Substitutions in a minibinder against a Caulobacterales chemotaxis protein

The starting design was a helical minibinder of 91 residues, modelled against a largely helical surface of a chemotaxis protein from Caulobacterales. Every statement about binding here, like every structure, comes from computation rather than experiment.

Target sequence, which may be one domain of the protein: MSIHTQAEDTLQASVATTFGVLAWEMELAGARCIFLDSIIGEMMKSVPEDKREALVEGMHTVDLLSQQLTSLSAFARRMSGTIADDVSASVGHALGDITLGALADRMCSALGGEERGVNDREEAGDLDLF

Starting design: SLKAMADLVIEKYRRTGEPRYRRALYGLAEQIIAKHGRGKVLSPEDREIARSILHTLSPEALETVLANAERVLTPEQFERFKELFYELLAQ

Here is the predicted structure of the unmutated complex.
Amino acid sequence: MSIHTQAEDTLQASVATTFGVLAWEMELAGARCIFLDSIIGEMMKSVPEDKREALVEGMHTVDLLSQQLTSLSAFARRMSGTIADDVSASVGHALGDITLGALADRMCSALGGEERGVNDREEAGDLDLF
Amino acid sequence: SLKAMADLVIEKYRRTGEPRYRRALYGLAEQIIAKHGRGKVLSPEDREIARSILHTLSPEALETVLANAERVLTPEQFERFKELFYELLAQ
Repeated sequence: MSIHTQAEDTLQASVATTFGVLAWEMELAGARCIFLDSIIGEMMKSVPEDKREALVEGMHTVDLLSQQLTSLSAFARRMSGTIADDVSASVGHALGDITLGALADRMCSALGGEERGVNDREEAGDLDLF
Repeated sequence: SLKAMADLVIEKYRRTGEPRYRRALYGLAEQIIAKHGRGKVLSPEDREIARSILHTLSPEALETVLANAERVLTPEQFERFKELFYELLAQ
């Protein structure tokens, strides 16, 4: 009966570790928002004054997203520090739901997965941060 | 680039002290140094980025970086993380 599911490996990971990994990714996304906000601000200087309102709204949106990511990261860090290390969960299906390949690779690697193989010199894996 | 982003976040944190910049610095430093803990080779640029961040963070924030890394890494990986962490702080 289980033969029909035989190719699926169920990766187990500490729930505390999983929240820590999530916090890392949210903090990275927050850094990207900070950078984007700076880019928009520089572009503002070269846009005609009568067209700046849309860019200002864009900056506000990016700023709000940055604050949301900071709050979610703080929550995830608290959960990581609160939950006992021996509480684990299957994460394989959840990792499979991640459609952005670089993100999926980073999280799989951090949670102890080996789906993409370990090659520290491969370009695709060593730029997880950017 | 990672360097450009890190330098910007450091500048904004030094100027304002806002928690969102500090948390972004946590993410950057922890993930860079964690590559070393997991056995990956770090470029000289990545090492310099991590060094710069660690020298920007307060002692309390540095303790937070260590605590966060300990919860995510195996004991062996965390020992390697700590080795680089203190090496960079000493520079």

The binder's first helix laid Ala4, Met5, Leu8, Val9 and Lys12 over the patch around target Ala31, Ile34 and Phe35. From its second helix, Arg20 formed a salt bridge with target Asp63 and Glu30 another with target Arg77, while Glu30 and Gln31 both hydrogen bonded to target Trp24. From its fourth helix, Val72 rested against target Gly20 and Trp24.

Each mutant was made from the running best, initially this design, and compared with it. Residues belong to the binder unless marked as the target's.

1. Val9Tyr with Arg23Glu ranked far worse. Val9 had rested against target Ile34, and Arg23 against target Thr70 and Ala74, close to the like charge of target Arg77. Reversing that charge looks favorable on paper, whereas tyrosine needs much more room than valine. The mutant could not be placed reliably on the target, however, so neither substitution could be singled out.

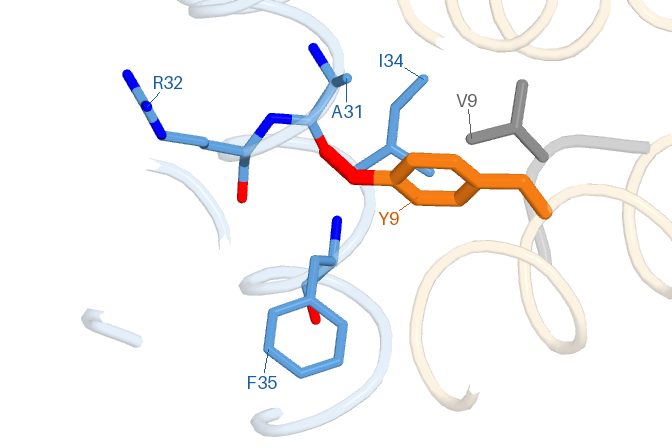
Val9Tyr, with the old side chain in gray, the new one in orange, and target Ala31, Arg32, Ile34 and Phe35 in blue. In every panel, a dashed line is a polar contact in that particular model; the text goes by what most predictions agree on, which may be fewer bonds.

2. Lys40Arg left predicted binding essentially unchanged. This loop lysine had only grazed target Asp120, and the arginine only grazed target Ser109 and Glu123. Elsewhere, Arg38 gained contact with target Ala110 and Asn68 a hydrogen bond to target Arg77, without evident benefit. Exchanging one positive side chain for another at the rim probably altered little, and the starting design remained the running best.

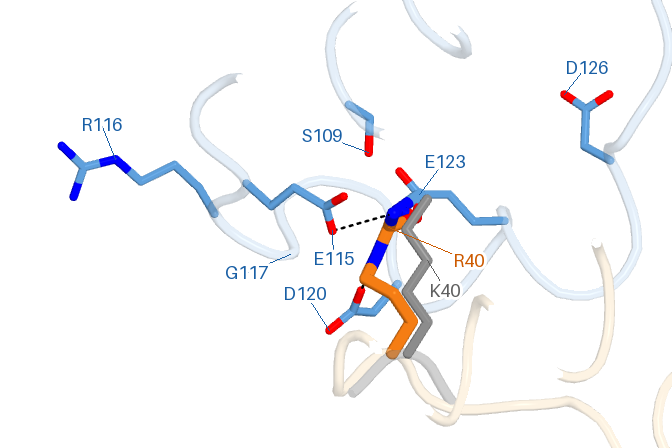
Lys40Arg, shown with target Ser109, Glu115, Asp120 and Glu123.

3. Leu8Phe and Glu30Phe together were predicted to impair binding. Leu8 had fitted against target Ile34, Phe35 and Ser38, while Glu30 had linked target Trp24 and Arg77. Phenylalanine can supply neither the hydrogen bond nor the salt bridge of that glutamate, and it might also crowd position 8. Both explanations remain inferences, because no dependable model of the complex emerged.

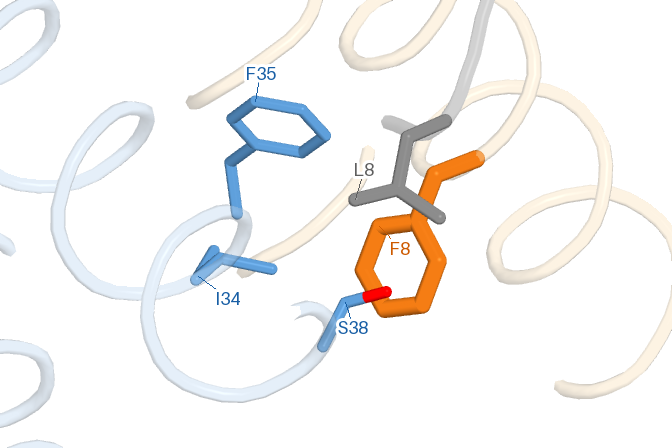
Leu8Phe beside target Ile34, Phe35 and Ser38.

4. Tyr21Trp with Lys35Val gave a predicted loss. On the second helix, Tyr21 had leaned on target Ile34, whereas Lys35 had merely brushed target Leu127 and Asp128. The larger ring may have fitted poorly, or the β-branched valine may have weakened the helix. The mutant's placement was too uncertain to distinguish these possibilities.

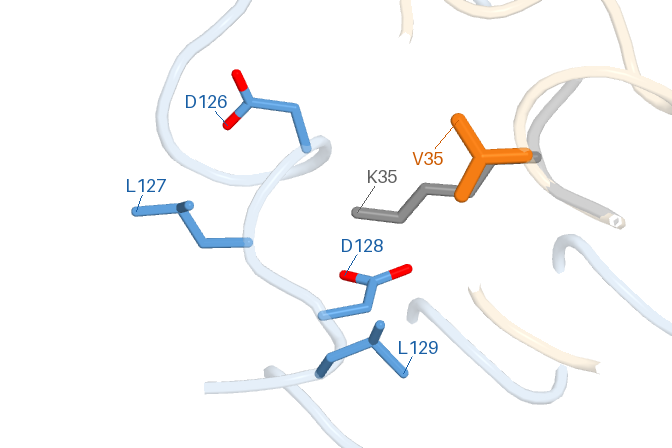
Lys35Val laid onto the earlier design's pose, with target Asp126, Leu127, Asp128 and Leu129.

5. Val72Met produced a large predicted gain. Methionine kept the valine's contacts with target Gly20 and Trp24 and extended to target Thr17 and Val21. A glycine leaves a hollow on a helix surface, and the long, flexible side chain plausibly filled this one better. Arg38 also met target Ala110, and Glu30 no longer sat close to the like charge of target Glu27, although Met5 lost target Phe130 and Asn68 lost its packing against target Arg77. This mutant became the running best.

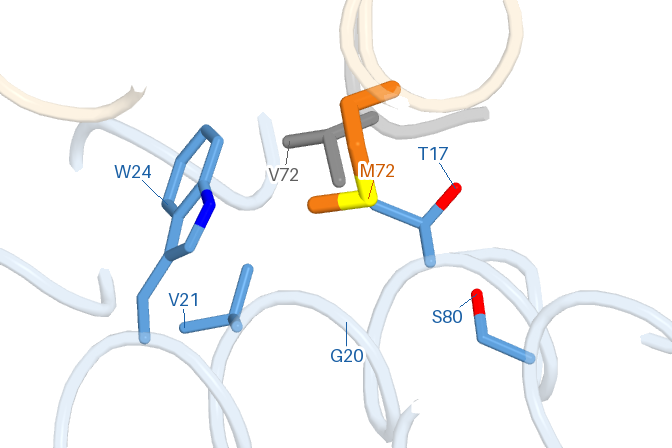
Val72Met among target Thr17, Gly20, Val21, Trp24 and Ser80.

6. Ala24Ile was expected to enhance affinity. From the second helix, alanine had reached only target Ala31, while isoleucine also reached target Gly30 and Thr70. Again a larger nonpolar side chain appeared to occupy space beside a target glycine. That seems to have outweighed the contacts lost between Leu8 and target Ser38, Arg23 and target Thr70, and Arg71 and target Gly81. Ile24 was carried forward alongside Met72.

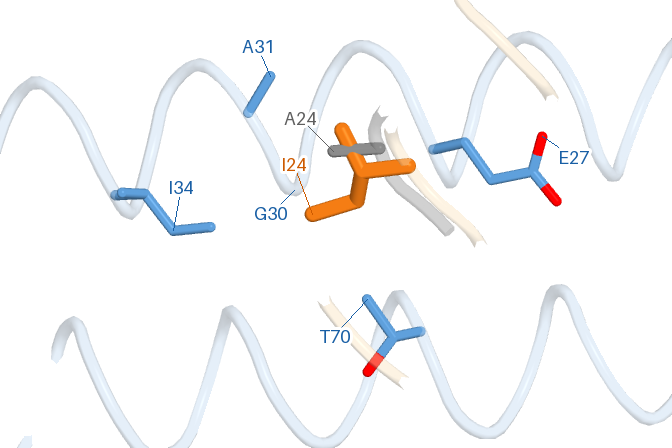
Ala24Ile, shown with target Gly30, Ala31, Ile34 and Thr70.

7. With Met72Leu, predicted binding was weaker. Leucine still met target Thr17, Gly20 and Trp24, but it did not reach target Val21. Valine had missed the same residue, which suggests that hydrophobic character alone was insufficient and that the reach of an unbranched chain mattered. The running best kept Met72.

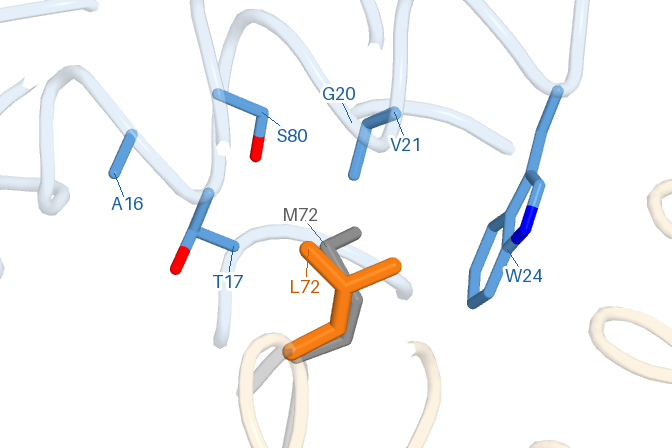
Met72Leu beside target Thr17, Gly20, Val21 and Trp24.

8. Arg20Phe combined with Ala34Arg was expected to reduce affinity sharply. Arg20 had paired with target Asp63 and lain against target Thr70, while Ala34 now made only glancing contact with target Trp24. Phenylalanine cannot form that salt bridge, and arginine might crowd the tryptophan's surroundings. With no trustworthy arrangement of the complex, the loss could not be divided between them.

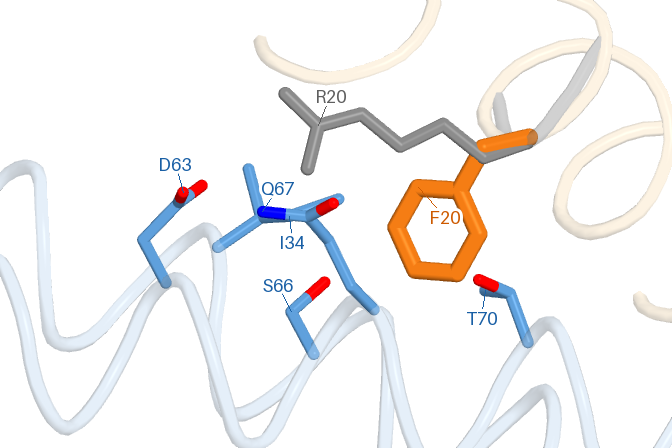
Arg20Phe laid onto the earlier design's pose, with target Asp63, Ser66, Gln67 and Thr70.

9. Arg23Met ranked about level with the running best. Arginine had rested on target Ala74; methionine kept that contact and added target Glu27 and Arg77, while Arg71 regained target Gly81. Nonpolar contact with charged surface residues may be worth little, so a longer set of contacts need not mean a better design. Arg23 stayed.

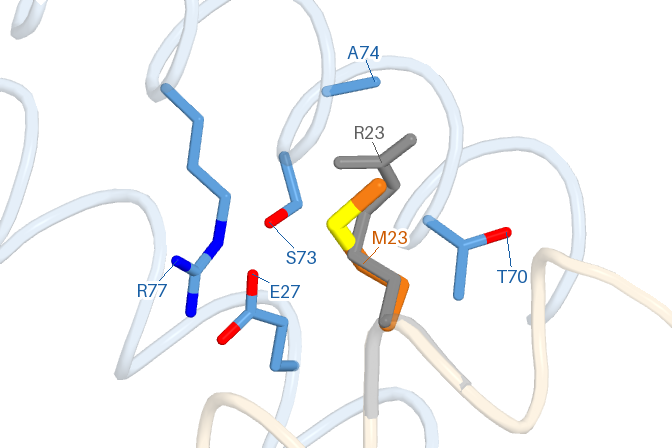
Arg23Met, shown with target Glu27, Ser73, Ala74 and Arg77.

10. Ile24His with Arg71Tyr brought a large predicted loss. Ile24 had occupied the space by target Gly30, Ala31 and Thr70, and Arg71, on the fourth helix, had hydrogen bonded to target Ser80. A polar ring could suit that snug site poorly, and tyrosine might not reproduce the arginine's bond. Neither idea could be checked, since the modelling settled on no convincing complex.

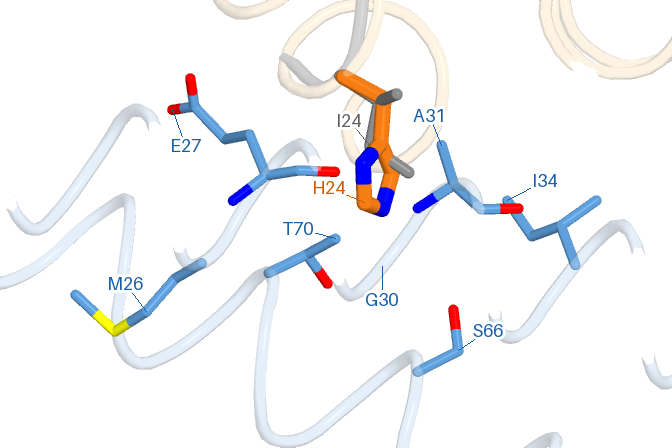
Ile24His laid onto the earlier design's pose, with target Gly30, Ala31, Ile34 and Thr70.

11. Leu2Asn and Leu8Val together were predicted to improve binding. On the first helix, Asn2 gave up the leucine's contact with target Leu129, and Val8 met target Phe35 and Ser38 where leucine had met target Ile34 and Phe35. Binder Leu28 now reached target Leu28 and Ala31, and Arg71 hydrogen bonded to the backbone of target Ser80. A smaller residue at position 8 may have let the helices settle closer, though this mutant alone could not assign the credit. Both substitutions entered the running best.

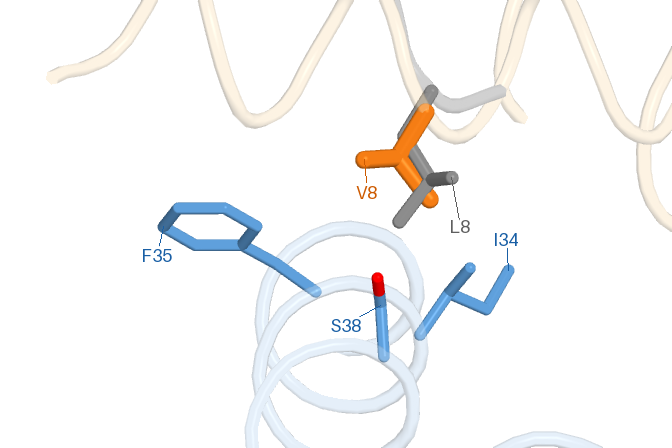
Leu8Val beside target Ile34, Phe35 and Ser38.

12. For Glu30Ile with Arg38Thr, predicted binding was far weaker. Glu30 had held target Trp24 and Arg77, and Arg38 had hydrogen bonded to target Ser109 and lain against target Ala110. Neither replacement kept a steady contact. The binder shifted, separating Val9 from target Ala31 and Ile34, and Arg23 from target Glu27. The long, charged side chains probably helped fix its orientation, but their separate contributions were not resolved.

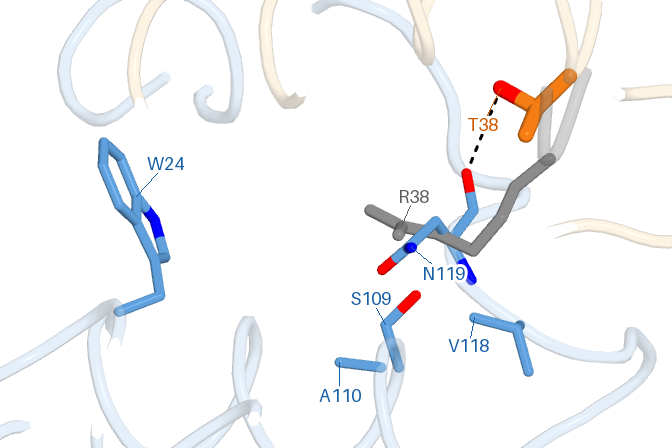
Arg38Thr, shown with target Trp24, Ser109 and Ala110.

13. Lys35Leu with Asn68Ile ranked far worse. Position 35 had no lasting target contact before or after, and position 68, on the fourth helix, went from skimming target Trp24 and Arg77 to skimming only the latter. Farther away, binder Leu28 gained target Trp24, but Val9 lost target Ala31 and Ile34, and Arg20 lost target Thr70. The local contacts do not explain so large a fall, and the effect may have been indirect.

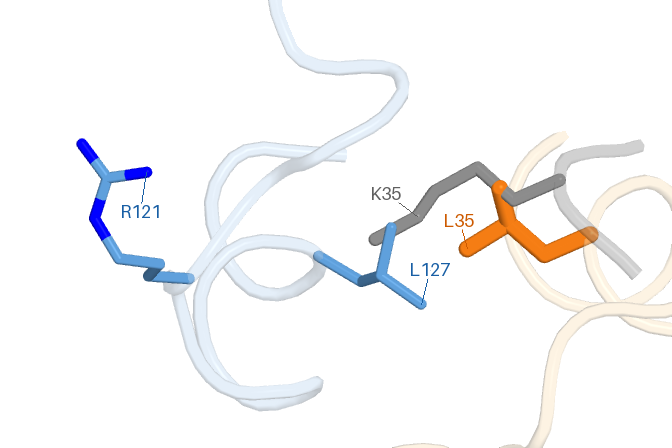
Lys35Leu, shown with target Arg121 and Leu127.

14. Val41Trp made no appreciable difference to predicted binding. Neither valine nor tryptophan engaged the target steadily from this loop position, so the added bulk presumably had nothing to fill or obstruct. The substitution was not kept.

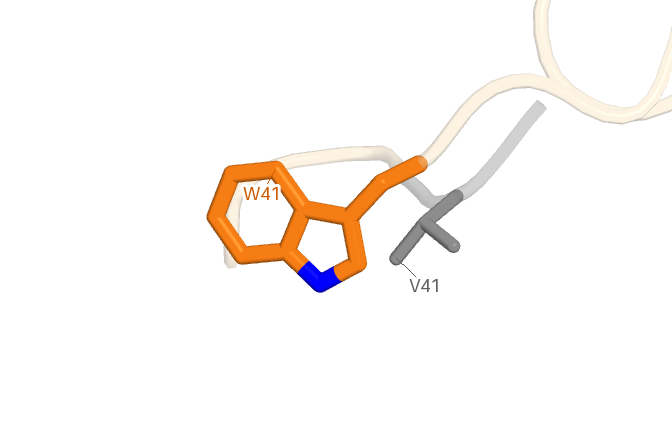
Val41Trp, with no target residue near enough to be drawn.

15. Val9Trp was predicted to impair binding severely. Tryptophan retained the valine's contacts with target Ala31 and Ile34, hydrogen bonded to the backbone of that alanine, and reached target Phe130. Yet the binder moved: Met5 lost target Ala31, and Arg20 lost both target Thr70 and its salt bridge to target Asp63. New contacts, including a salt bridge from Arg23 to target Glu27, did not compensate. The ring probably levered the binder out of its seat, a reading also consistent with the mutant that carried Val9Tyr.

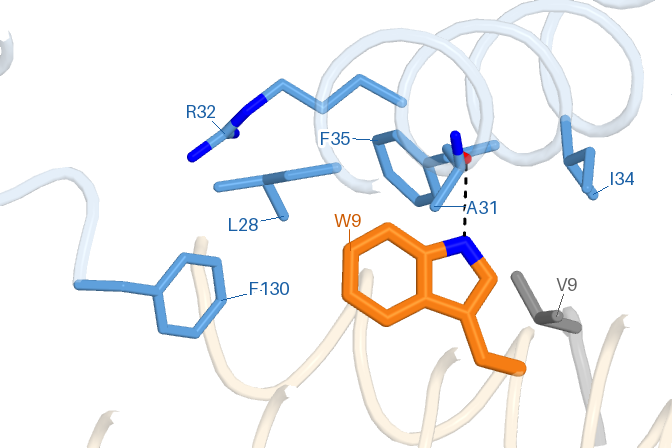
Val9Trp among target Ala31, Ile34, Phe35 and Phe130.

16. Asn2Leu was neutral for predicted binding. The restored leucine regained target Leu129, while binder Leu28 lost target Leu28 and Arg71 lost its bond to the backbone of target Ser80. Since undoing this half of mutant 11 changed little, that earlier gain most likely came from Leu8Val. The running best retained Asn2.

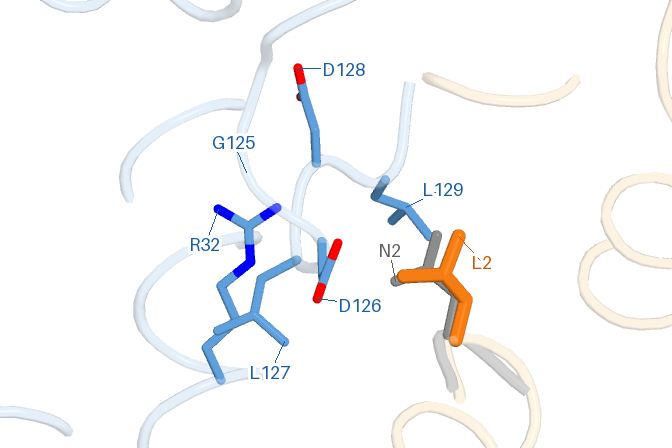
Asn2Leu, shown with target Arg32, Leu127, Asp128 and Leu129.

17. Lys40Arg, now made in the later running best, again ranked about the same. Lysine had lightly touched target Ser109 and Glu115, and arginine found no consistent partner. The choice between these two residues thus seemed unimportant in either background, and Lys40 stayed.

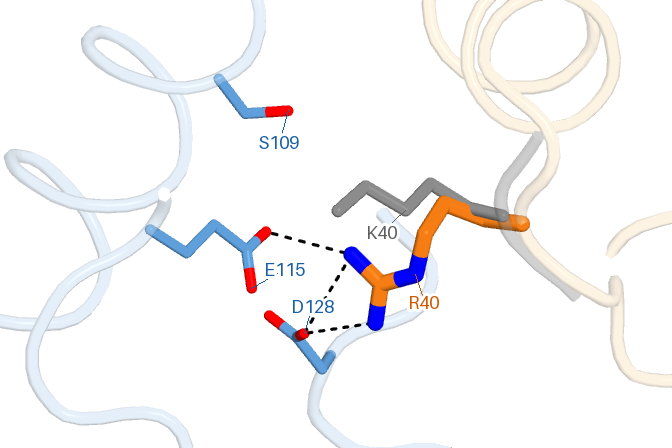
Lys40Arg, shown with target Ser109, Glu115 and Asp128.

18. Val41Ala gave neither a predicted gain nor a predicted loss. Like valine and tryptophan, alanine made no persistent contact with the target, suggesting that this loop position lay outside the working interface. The running best was unchanged.

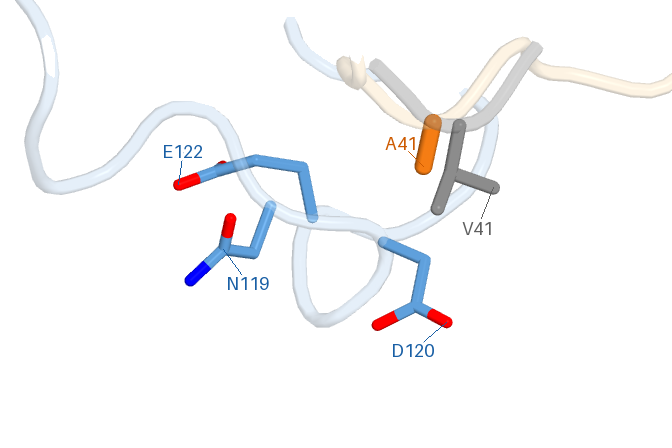
Val41Ala, shown with target Asn119, Asp120 and Glu122.

The best design overall was mutant 11, carrying Leu2Asn, Leu8Val, Ala24Ile and Val72Met. It ranked far better than the starting design, and its interface was predicted with confidence.

Final design: SNKAMADVVIEKYRRTGEPRYRRILYGLAEQIIAKHGRGKVLSPEDREIARSILHTLSPEALETVLANAERMLTPEQFERFKELFYELLAQ

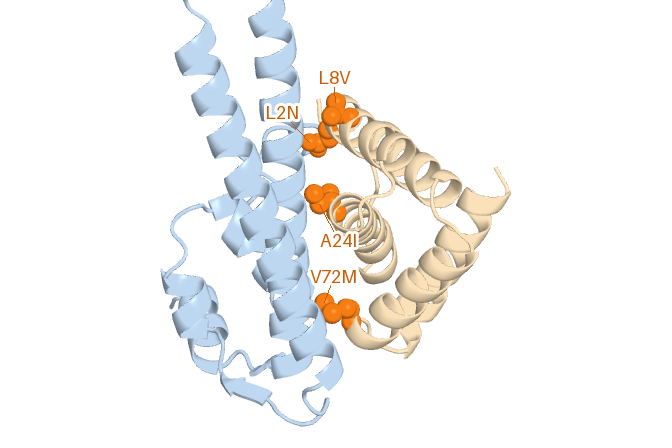
The whole final complex, with the target in pale blue, the binder in pale orange, and the side chains that differ from the start as orange spheres.

Against this target, the predictions favor nonpolar side chains sized to each site. Binder position 72 does best with methionine, which spans target Thr17, Gly20, Val21 and Trp24 more fully than valine or leucine. Position 24 prefers isoleucine to alanine beside target Gly30, Ala31 and Thr70. Around target Ile34 and Phe35, the preference is for compact residues, with valine at positions 8 and 9 next to Met5.

The predictions also favor keeping the surrounding polar contacts: Arg20 with target Asp63, Glu30 with target Trp24 and Arg77, Arg38 with target Ser109, and Arg71 with target Ser80. These were replaced only in double mutants, so their individual worth is uncertain, and Gln31, which bonds to the backbone of target Trp24, was never varied. Positions 2, 40 and 41 tolerated the residues tried, as position 23 tolerated methionine. The changes to avoid are a bulky aromatic at position 9 and, on the less direct evidence of double mutants, histidine at position 24, loss of the salt bridges, and hydrophobic replacement of Lys35 and Asn68 together.